# Minibinder design review: UPF0102 protein FHR99_001325

An exposed phenylalanine, flanked on its helix by leucines and basic residues, marked the site on the target, the gammaproteobacterial UPF0102 protein FHR99_001325. Every structure and outcome described here was computed rather than measured.

Target sequence: MRRKATAANRTQFGNFVEEQTCRWLTQQGVHILERNFRCRSGEIDIIGRHRGFLVFIEVRFRRSNRYGGAAASVDARKQLKLAKAAQFFLLRHRALQNAACRFDVIAVSGKNVQPGSDQLEFDWHRAAFSLDDISHAF

Starting minibinder, 84 residues: MDYEERLDEKFEKVKEAFKKGDKEELKKAIRDFLAVVEEIYDTESDIDTSVLEEKLDYVLDLLIKYFGFFNFKEFKEFLRELRE

Backbone model:
């Protein structure tokens, strides 16, 4: 099923999920600064401010959690890409360089999700991992 | 002064220092390059951001691989020292 979806269909669905996630985060008190931040070495889905933190947020969509323990986890390679993208973002944004940073994961789930639907379920994992302890074994 | 020319000049010094294998010269060259990047973002320059981002990504790779700035705390401390 997933491998048969066209690139356009997955992009439209991903944009919908991210938009709904941003709306939900705003309701939770997050001030959204930037979406879909990209650099050559990585990308960050959502960047915002929450309770004095500069927060780098990864959005994960799950139709079915067949590997439950991995639902909220971000593997080491993805964590490294997030770290590089966050470092790149800070190099560009002098005013934010002294901010306390946090790395969150939003696990989003739902079946048969349609635009305009409120059937998405959000599981917010604040400080899901620390990039201070990640080894750059390249 | 053209910020692109200054950026290119500092970037070439980074590449030269890397080829020499002089760790202290490379550190100084990277610091000088990042000072220009900071100035560009502070002045809202018209520079083509794609070229700036390509050069910046190269330098970030050097910081991680050559100096061992592999944790986020050390990276932020280096940025703070750059401002001094």
């Amino acid at each position: 099923m997933r491998r048969k979806a066209t690139a356009a269909n997955r992009t439209q669905f991903g944009n919908f999920v991210e938009e709904q996630t941003c709306r939900w985060l705003t309701q939770q008190g997050v001030h959204i600064l930037e979406r879909n931040f990209r650099c050559r070495s990585g990308e960050i889905d959502i960047i915002g401010r929450h309770r004095g933190f500069l927060v780098f947020i990864e959005v994960r969509f799950r139709r079915s959690n067949r590997y439950g323990g991995a639902a909220a986890s971000v593997d080491a390679r993805k964590q490294l890409k997030l770290a590089k993208a966050a470092q790149f973002f800070l190099l560009r944004h002098r005013a934010l360089q002294n901010a306390a940073c946090r790395f969150d994961v939003i696990a989003v789930s739902g079946k048969n999700v349609q635009p305009g639907s409120d059937q998405l379920e959000f599981d917010w994992h604040r400080a899901a991992f620390s990039l201070d302890d990640i080894s750059h074994a390249f | 002064m053209d910020y692109e020319e200054r950026l290119d000049e500092k970037f070439e010094k980074v590449k030269e220092a890397f080829k020499k294998g002089d760790k202290e010269e490379l550190k100084k060259a990277i610091r000088d390059f990042l000072a220009v990047v900071e100035e560009i973002y502070d002045t809202e320059s018209d520079i083509d951001t794609s070229v700036l981002e390509e050069k910046l990504d190269y330098v970030l790779d050097l910081l991680i691989k050559y100096f061992g700035f592999f944790n986020f705390k050390e990276f932020k401390e280096f940025l703070r020292e750059l401002r001094e």

That phenylalanine, target Phe88, lay against binder helix 3. Binder helix 2 faced target Leu91, Arg92 and Arg94, while helix 4 reached a pocket lined by target Ala86, Leu90, Cys101 and Leu131. Each mutant was made by editing the best binder so far, called the baseline.

## Helix 3 and the following loop

The first mutant combined p.Ile64Leu and p.Phe70Gln. Binder Ile64 had rested on target Lys84, and the Phe70 backbone had hydrogen-bonded to target His136. The predicted effect was neutral, and the baseline stayed. Both new residues only grazed the target, suggesting that neither original side chain contributed much in this arrangement.

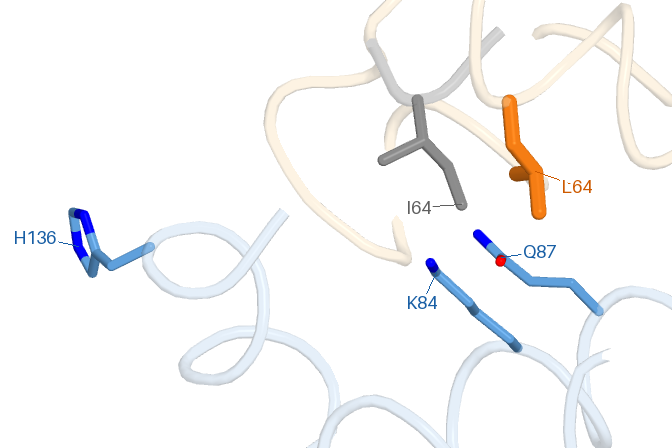
The p.Ile64Leu edit beside target Lys84, Gln87 and His136, with the old side chain gray, the new one orange and target residues blue. Throughout, dashed lines are the polar contacts of just the one model drawn; the description keeps to bonds found in a majority of the models.

The edit p.Asp57Glu lengthened an acid that had hydrogen-bonded to target Ser41. It came out ahead in the prediction and became the baseline. Glu57 lay against target Cys39, Arg40 and Phe88 and hydrogen-bonded to the Arg40 backbone. The extra methylene probably brought the carboxylate within reach of that backbone while adding packing surface.

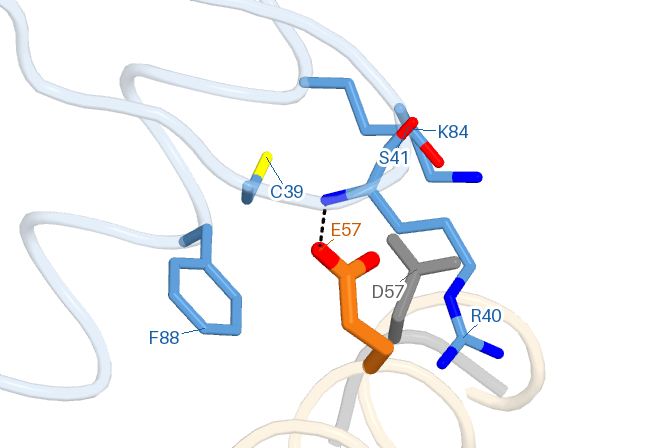
The p.Asp57Glu edit with target Cys39, Arg40, Ser41, Lys84 and Phe88.

## Helix 4 and the start of helix 3

Next came p.Phe72Trp with p.Phe75His. Binder Phe72 had occupied the pocket, and Phe75 had covered target Gln87, Leu90 and Leu91. The calculation strongly disfavored the pair, which was dropped. No reliable pose emerged, so contacts could not explain the result. A polar histidine may have suited the leucines poorly, but neither edit was tested alone.

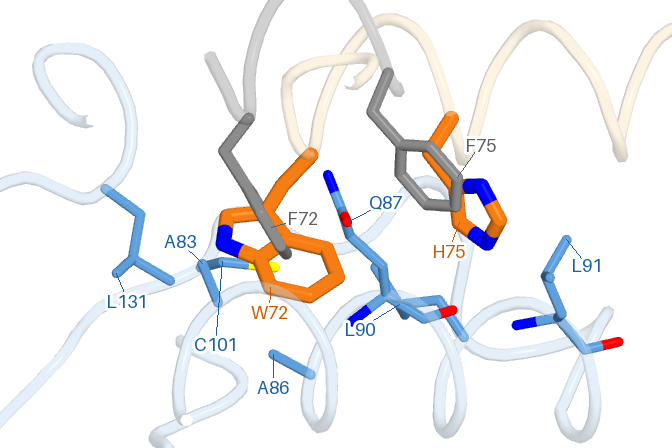
The p.Phe72Trp and p.Phe75His edits, overlaid on the earlier pose, near target Ala86, Gln87, Leu90, Leu91 and Cys101.

Another mutant carried p.Glu53Arg and p.Leu79Ile. Binder Glu53 had touched target Phe88 and formed a salt bridge with Arg92, while Leu79 had met target Gln97. The predicted effect was negative, and neither edit was kept. Arg53 still touched Phe88 but lost the bridge, and Ile79 contacted target Leu91 instead of Gln97. Positive charge near Arg92 or a β-branched residue in helix 4 could have been responsible.

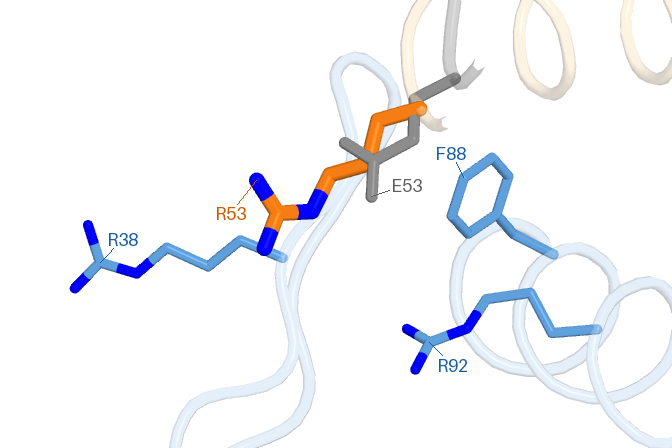
The p.Glu53Arg edit with target Arg38, Phe88 and Arg92.

The pair p.Glu54Lys and p.Phe75Met replaced an acid with no persistent target contact and the ring over target Gln87, Leu90 and Leu91. It came out far behind in the prediction and was discarded. The binder could not be placed with confidence. Losing the rigid ring and adding lysine near a basic surface were both plausible causes.

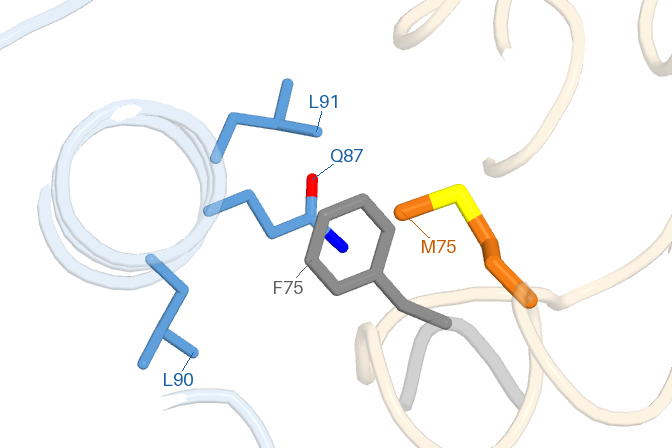
The p.Phe75Met edit with target Gln87, Leu90 and Leu91.

On its own, p.Glu53Asp shortened the acid that met target Phe88 and Arg92. Predicted binding was essentially unchanged, so Glu53 remained. Asp53 kept the Phe88 contact without the salt bridge, suggesting that this bridge mattered little.

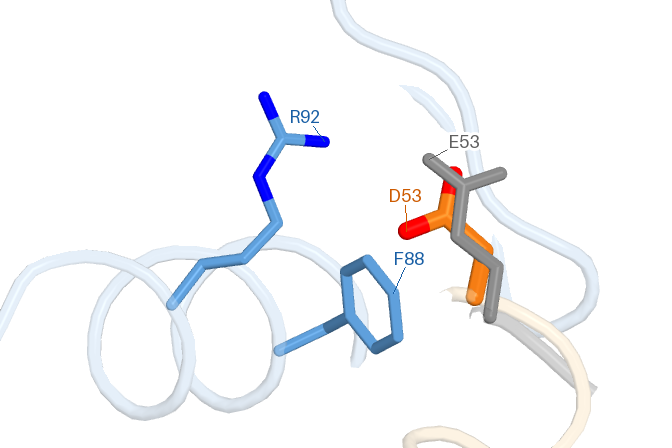
The p.Glu53Asp edit with target Phe88 and Arg92.

## The edges of the interface

One mutant joined p.Ile64Leu to p.Arg83Asn. Binder Ile64 had touched target Lys84, while Arg83 had lain against target Arg94, bonding to its backbone but bringing like charges together. The calculation favored the pair, and both edits entered the baseline. Leu64 met target His136, and Asn83 hydrogen-bonded to target Gln97. Relief of charge repulsion was a reasonable explanation, although the edits' contributions were not separated.

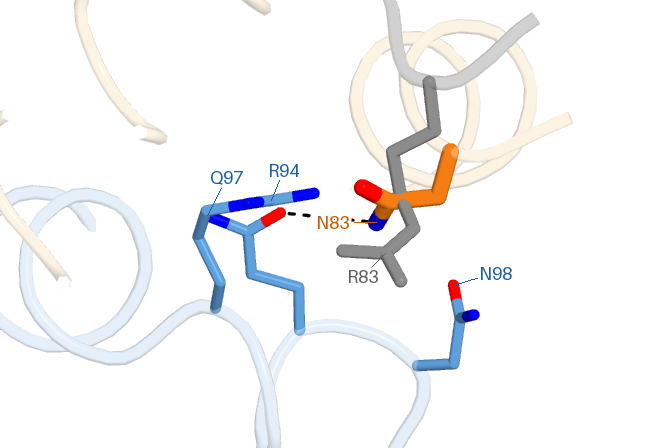
The p.Arg83Asn edit with target Arg94, Gln97 and Asn98.

The edits p.Glu53Ile and p.Phe70Leu changed the acid beside target Phe88 and Arg92 and a ring that skimmed target Ile134, Ser135 and His136. They were predicted to impair binding and were set aside. Ile53 hardly reached Phe88, and Leu70 only brushed His136. Since the Arg92 bridge had seemed dispensable, reduced packing was the likelier cause.

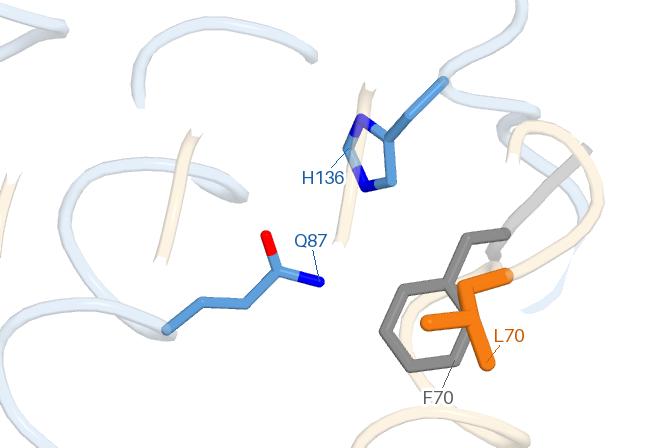
The p.Phe70Leu edit with target Gln87 and His136.

In the mutant with p.Leu63Gln and p.Lys73Val, the old residues had contacted target Leu91 and Asp132, respectively. The predicted effect was strongly negative, leaving the baseline in place. The binder shifted, with Gln63 just reaching target Gln87 and Val73 finding no lasting partner, and Glu57 lost its bond to the target Arg40 backbone. Removing either a hydrophobic contact or a lysine near an acid might have unsettled the pose.

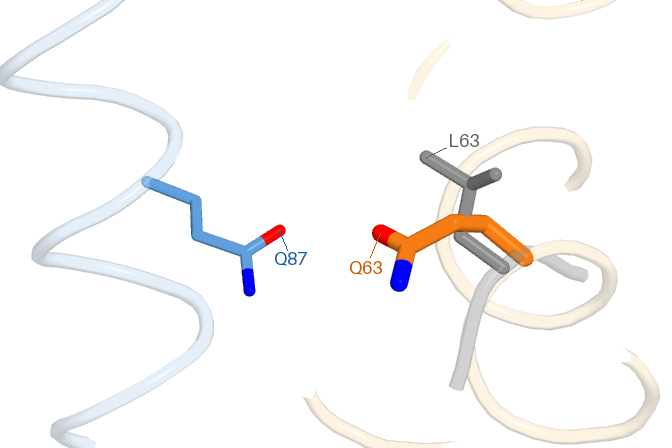
The p.Leu63Gln edit near target Gln87, with the old binder overlaid on the new pose.

## The face toward the target's arginines

The edits p.Glu38Gln and p.Glu57Ile each removed a negative charge. Binder Glu38 had formed a salt bridge with target Arg94, and Glu57 had bonded to the target Arg40 backbone. This mutant was heavily disfavored by the calculation and was not kept. Gln38 hydrogen-bonded to target Gln97 instead, while Ile57 touched target Arg40 and Phe88 without the backbone bond. Packing apparently could not replace what one or both acids offered this basic surface.

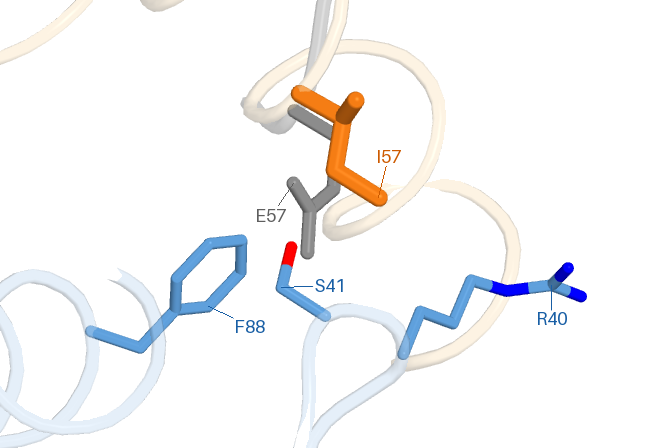
The p.Glu57Ile edit near target Arg40, Ser41 and Phe88, with the old binder overlaid on the new pose.

The edit p.Asp42Glu extended a residue that had no consistent target partner in the baseline. It came out level in the prediction and was not adopted. Glu42 found no partner either, which probably explained the indifference.

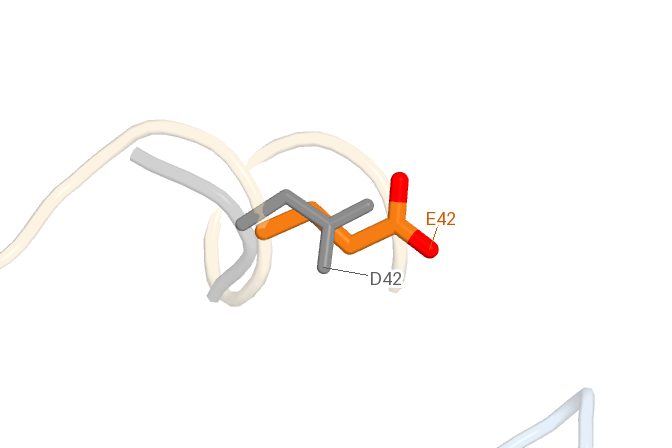
The p.Asp42Glu edit, with no target residue near enough to draw.

With p.Leu56Ile, an isomer replaced the leucine lying across target Phe88, Leu91 and Arg92. The calculation showed no real preference, and Leu56 stayed. Ile56 held Phe88 and Leu91 but lost Arg92, as did binder Glu53. This again suggested that contact with target Arg92 was secondary.

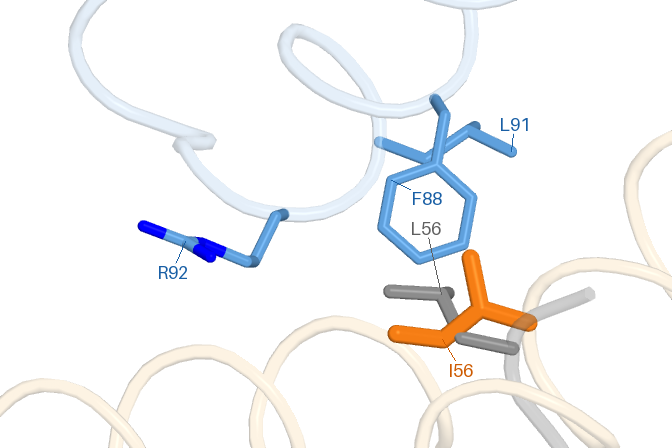
The p.Leu56Ile edit with target Phe88, Leu91 and Arg92.

## The pocket and the adjoining binder loop

The next mutant paired p.Phe69Gly with p.Phe72Trp. Binder Phe69 had made no stable target contact, whereas Phe72 had sat among target Ala86, Gln87, Leu90, Cys101 and Leu131. The predicted effect was positive, and both edits were carried forward. Trp72 kept those contacts and added target Ala83, Gly69 lightly touched the target's tail, and binder Phe70 settled onto target Leu80, Ala83 and Gln87.

Glycine may have let the loop rearrange while the larger indole filled more of the pocket. Tryptophan could evidently fit here in the model, so its earlier result probably reflected the accompanying His75 or the absence of Gly69.

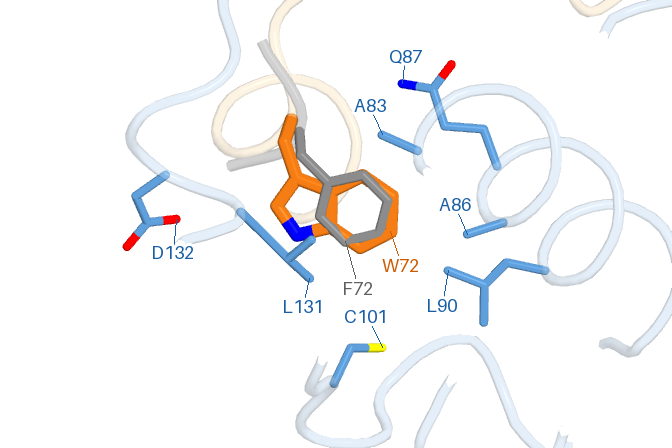
The p.Phe72Trp edit with target Ala83, Ala86, Gln87, Leu90, Cys101, Leu131 and Asp132.

## The middle of the target helix

The edits p.Leu60Tyr and p.Leu79Phe introduced aromatic rings. Binder Leu60 had touched target Gln87, Phe88 and Leu91, and Leu79 had touched target Leu90 and Gln97. The pair was predicted to improve binding and became the baseline. Tyr60 retained its predecessor's contacts, reached target Lys84, and hydrogen-bonded to the Lys84 backbone and to Gln87. Phe79 lay on target Leu91 and Gln97, and the backbones of binder Asn71 and Trp72 gained bonds to target Gln87 and Ser135, respectively. Broader packing and new polar contacts probably helped, though neither edit could be credited alone.

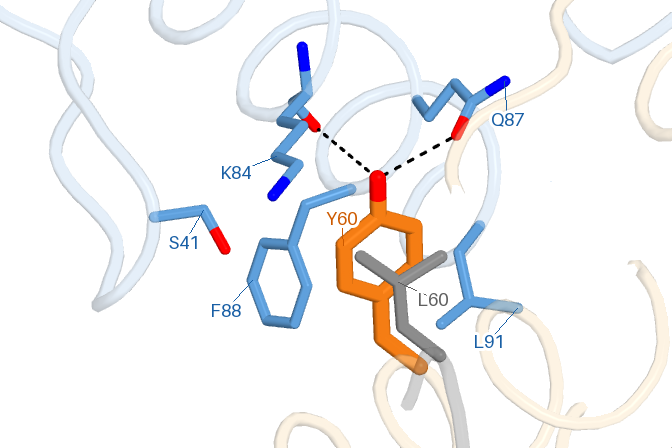
The p.Leu60Tyr edit with target Ser41, Lys84, Gln87, Phe88 and Leu91.

Then p.Tyr60His and p.Leu63Phe replaced the tyrosine bonded to target Lys84 and Gln87 and a leucine that by then only grazed target Leu91. The mutant fell far behind in the prediction and was dropped. His60 preserved the packing and the Gln87 bond but not the bond to the Lys84 backbone, while Phe63 rested on Leu91. Histidine was perhaps too short, or the bulkier Phe63 disturbed its neighbours.

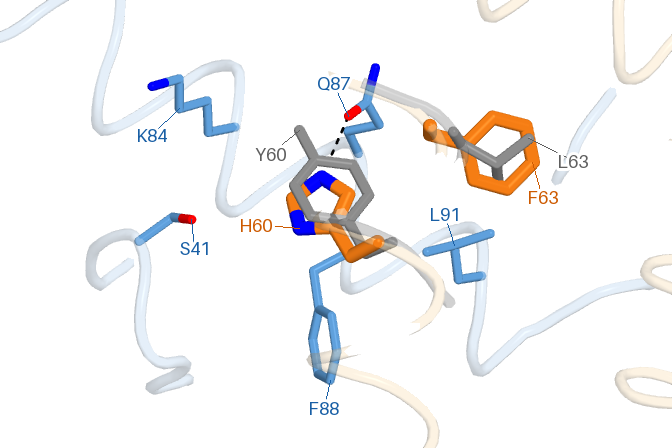
The p.Tyr60His and p.Leu63Phe edits with target Ser41, Lys84, Gln87, Phe88 and Leu91.

The combination of p.Glu57Leu and p.Tyr60Leu changed the residues bonded to the target backbone at Arg40 and Lys84. It was predicted to impair binding severely, and the baseline stood. Leu57 touched target Arg40 and Phe88, and Leu60 touched target Gln87 and Phe88. Neither side chain could hydrogen-bond, which likely accounted for much of the loss.

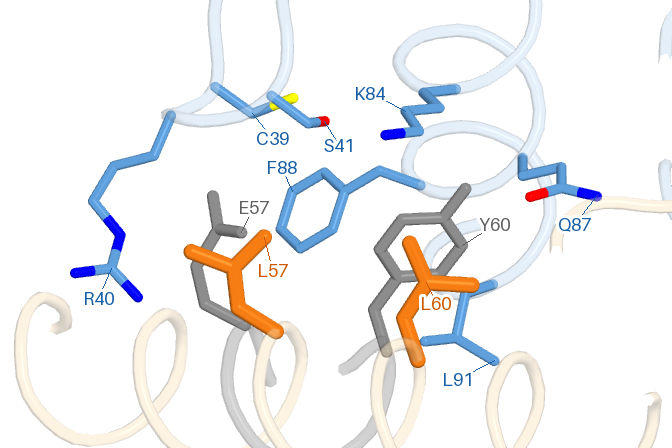
The p.Glu57Leu and p.Tyr60Leu edits with target Arg40, Lys84, Gln87, Phe88 and Leu91.

In the mutant with p.Tyr60Asn and p.Lys76Tyr, the same tyrosine was exchanged along with a lysine that had bonded to the target backbone at Gln97 and Ala99. The calculation strongly disfavored it, and neither edit was retained. The pose moved: Asn60 bonded to target Gln87 and touched Leu91 but lost Lys84 and Phe88, while Tyr76 merely skirted target residues 97 to 100. Lost backbone bonds at either position, or the smaller side chain at 60, may have let the binder slip.

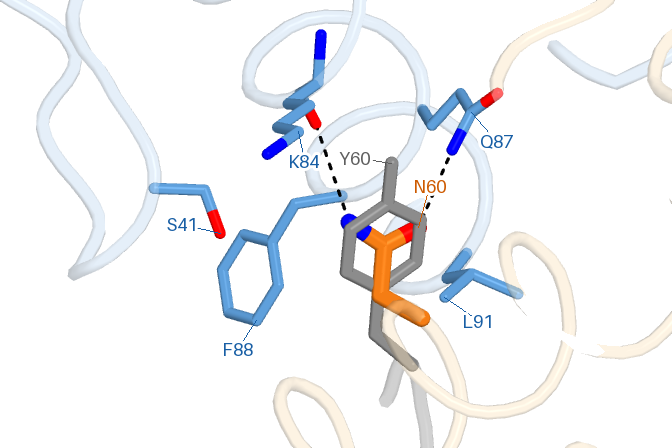
The p.Tyr60Asn edit with target Ser41, Lys84, Gln87, Phe88 and Leu91.

## The whole interface

The best design was the baseline established by p.Leu60Tyr and p.Leu79Phe, which also carried p.Asp57Glu, p.Ile64Leu, p.Phe69Gly, p.Phe72Trp and p.Arg83Asn. It came out far ahead of the start in the prediction, with a confidently modelled interface.

Final sequence: MDYEERLDEKFEKVKEAFKKGDKEELKKAIRDFLAVVEEIYDTESDIDTSVLEEKLEYVYDLLLKYFGGFNWKEFKEFFRELNE

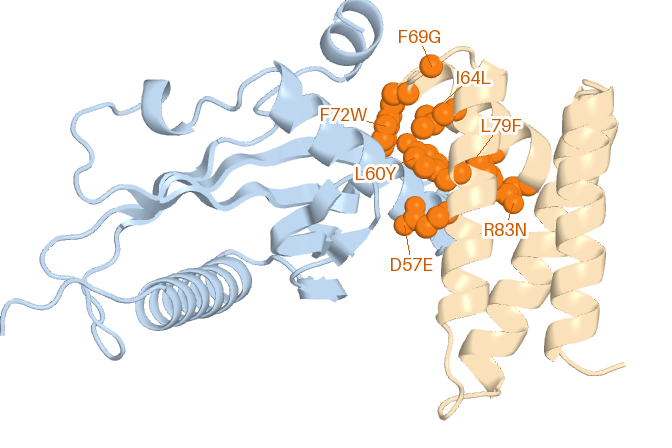
The final complex, with the target pale blue, the binder pale orange and side chains that differ from the start as orange spheres.

The predictions favored a binder that covered the target helix around Gln87, Phe88 and Leu91 while hydrogen-bonding to the target backbone. Glutamate at binder position 57, the only gain traced to a single edit, reached the backbone of target Arg40. Tyrosine at 60 combined ring packing with a bond to target Lys84, and every mutant that replaced it fell far behind, though always with a second edit.

Around the pocket, the calculation preferred binder Trp72 together with Gly69, supported by aromatic side chains at 70, 75 and 79. At the edges, the favored design had an acid at 38 facing target Arg94, a neutral polar residue at 83, and lysines at 73 and 76 for target Asp132 and the backbone near Ala99. Conservative edits at binder positions 42, 53 and 56 made little predicted difference.

On the evidence of paired edits, the predictions argued against adding positive charge near the target's arginines, putting a polar residue at 63, replacing Phe75, and giving up the backbone hydrogen bonds made from positions 57, 60 and 76.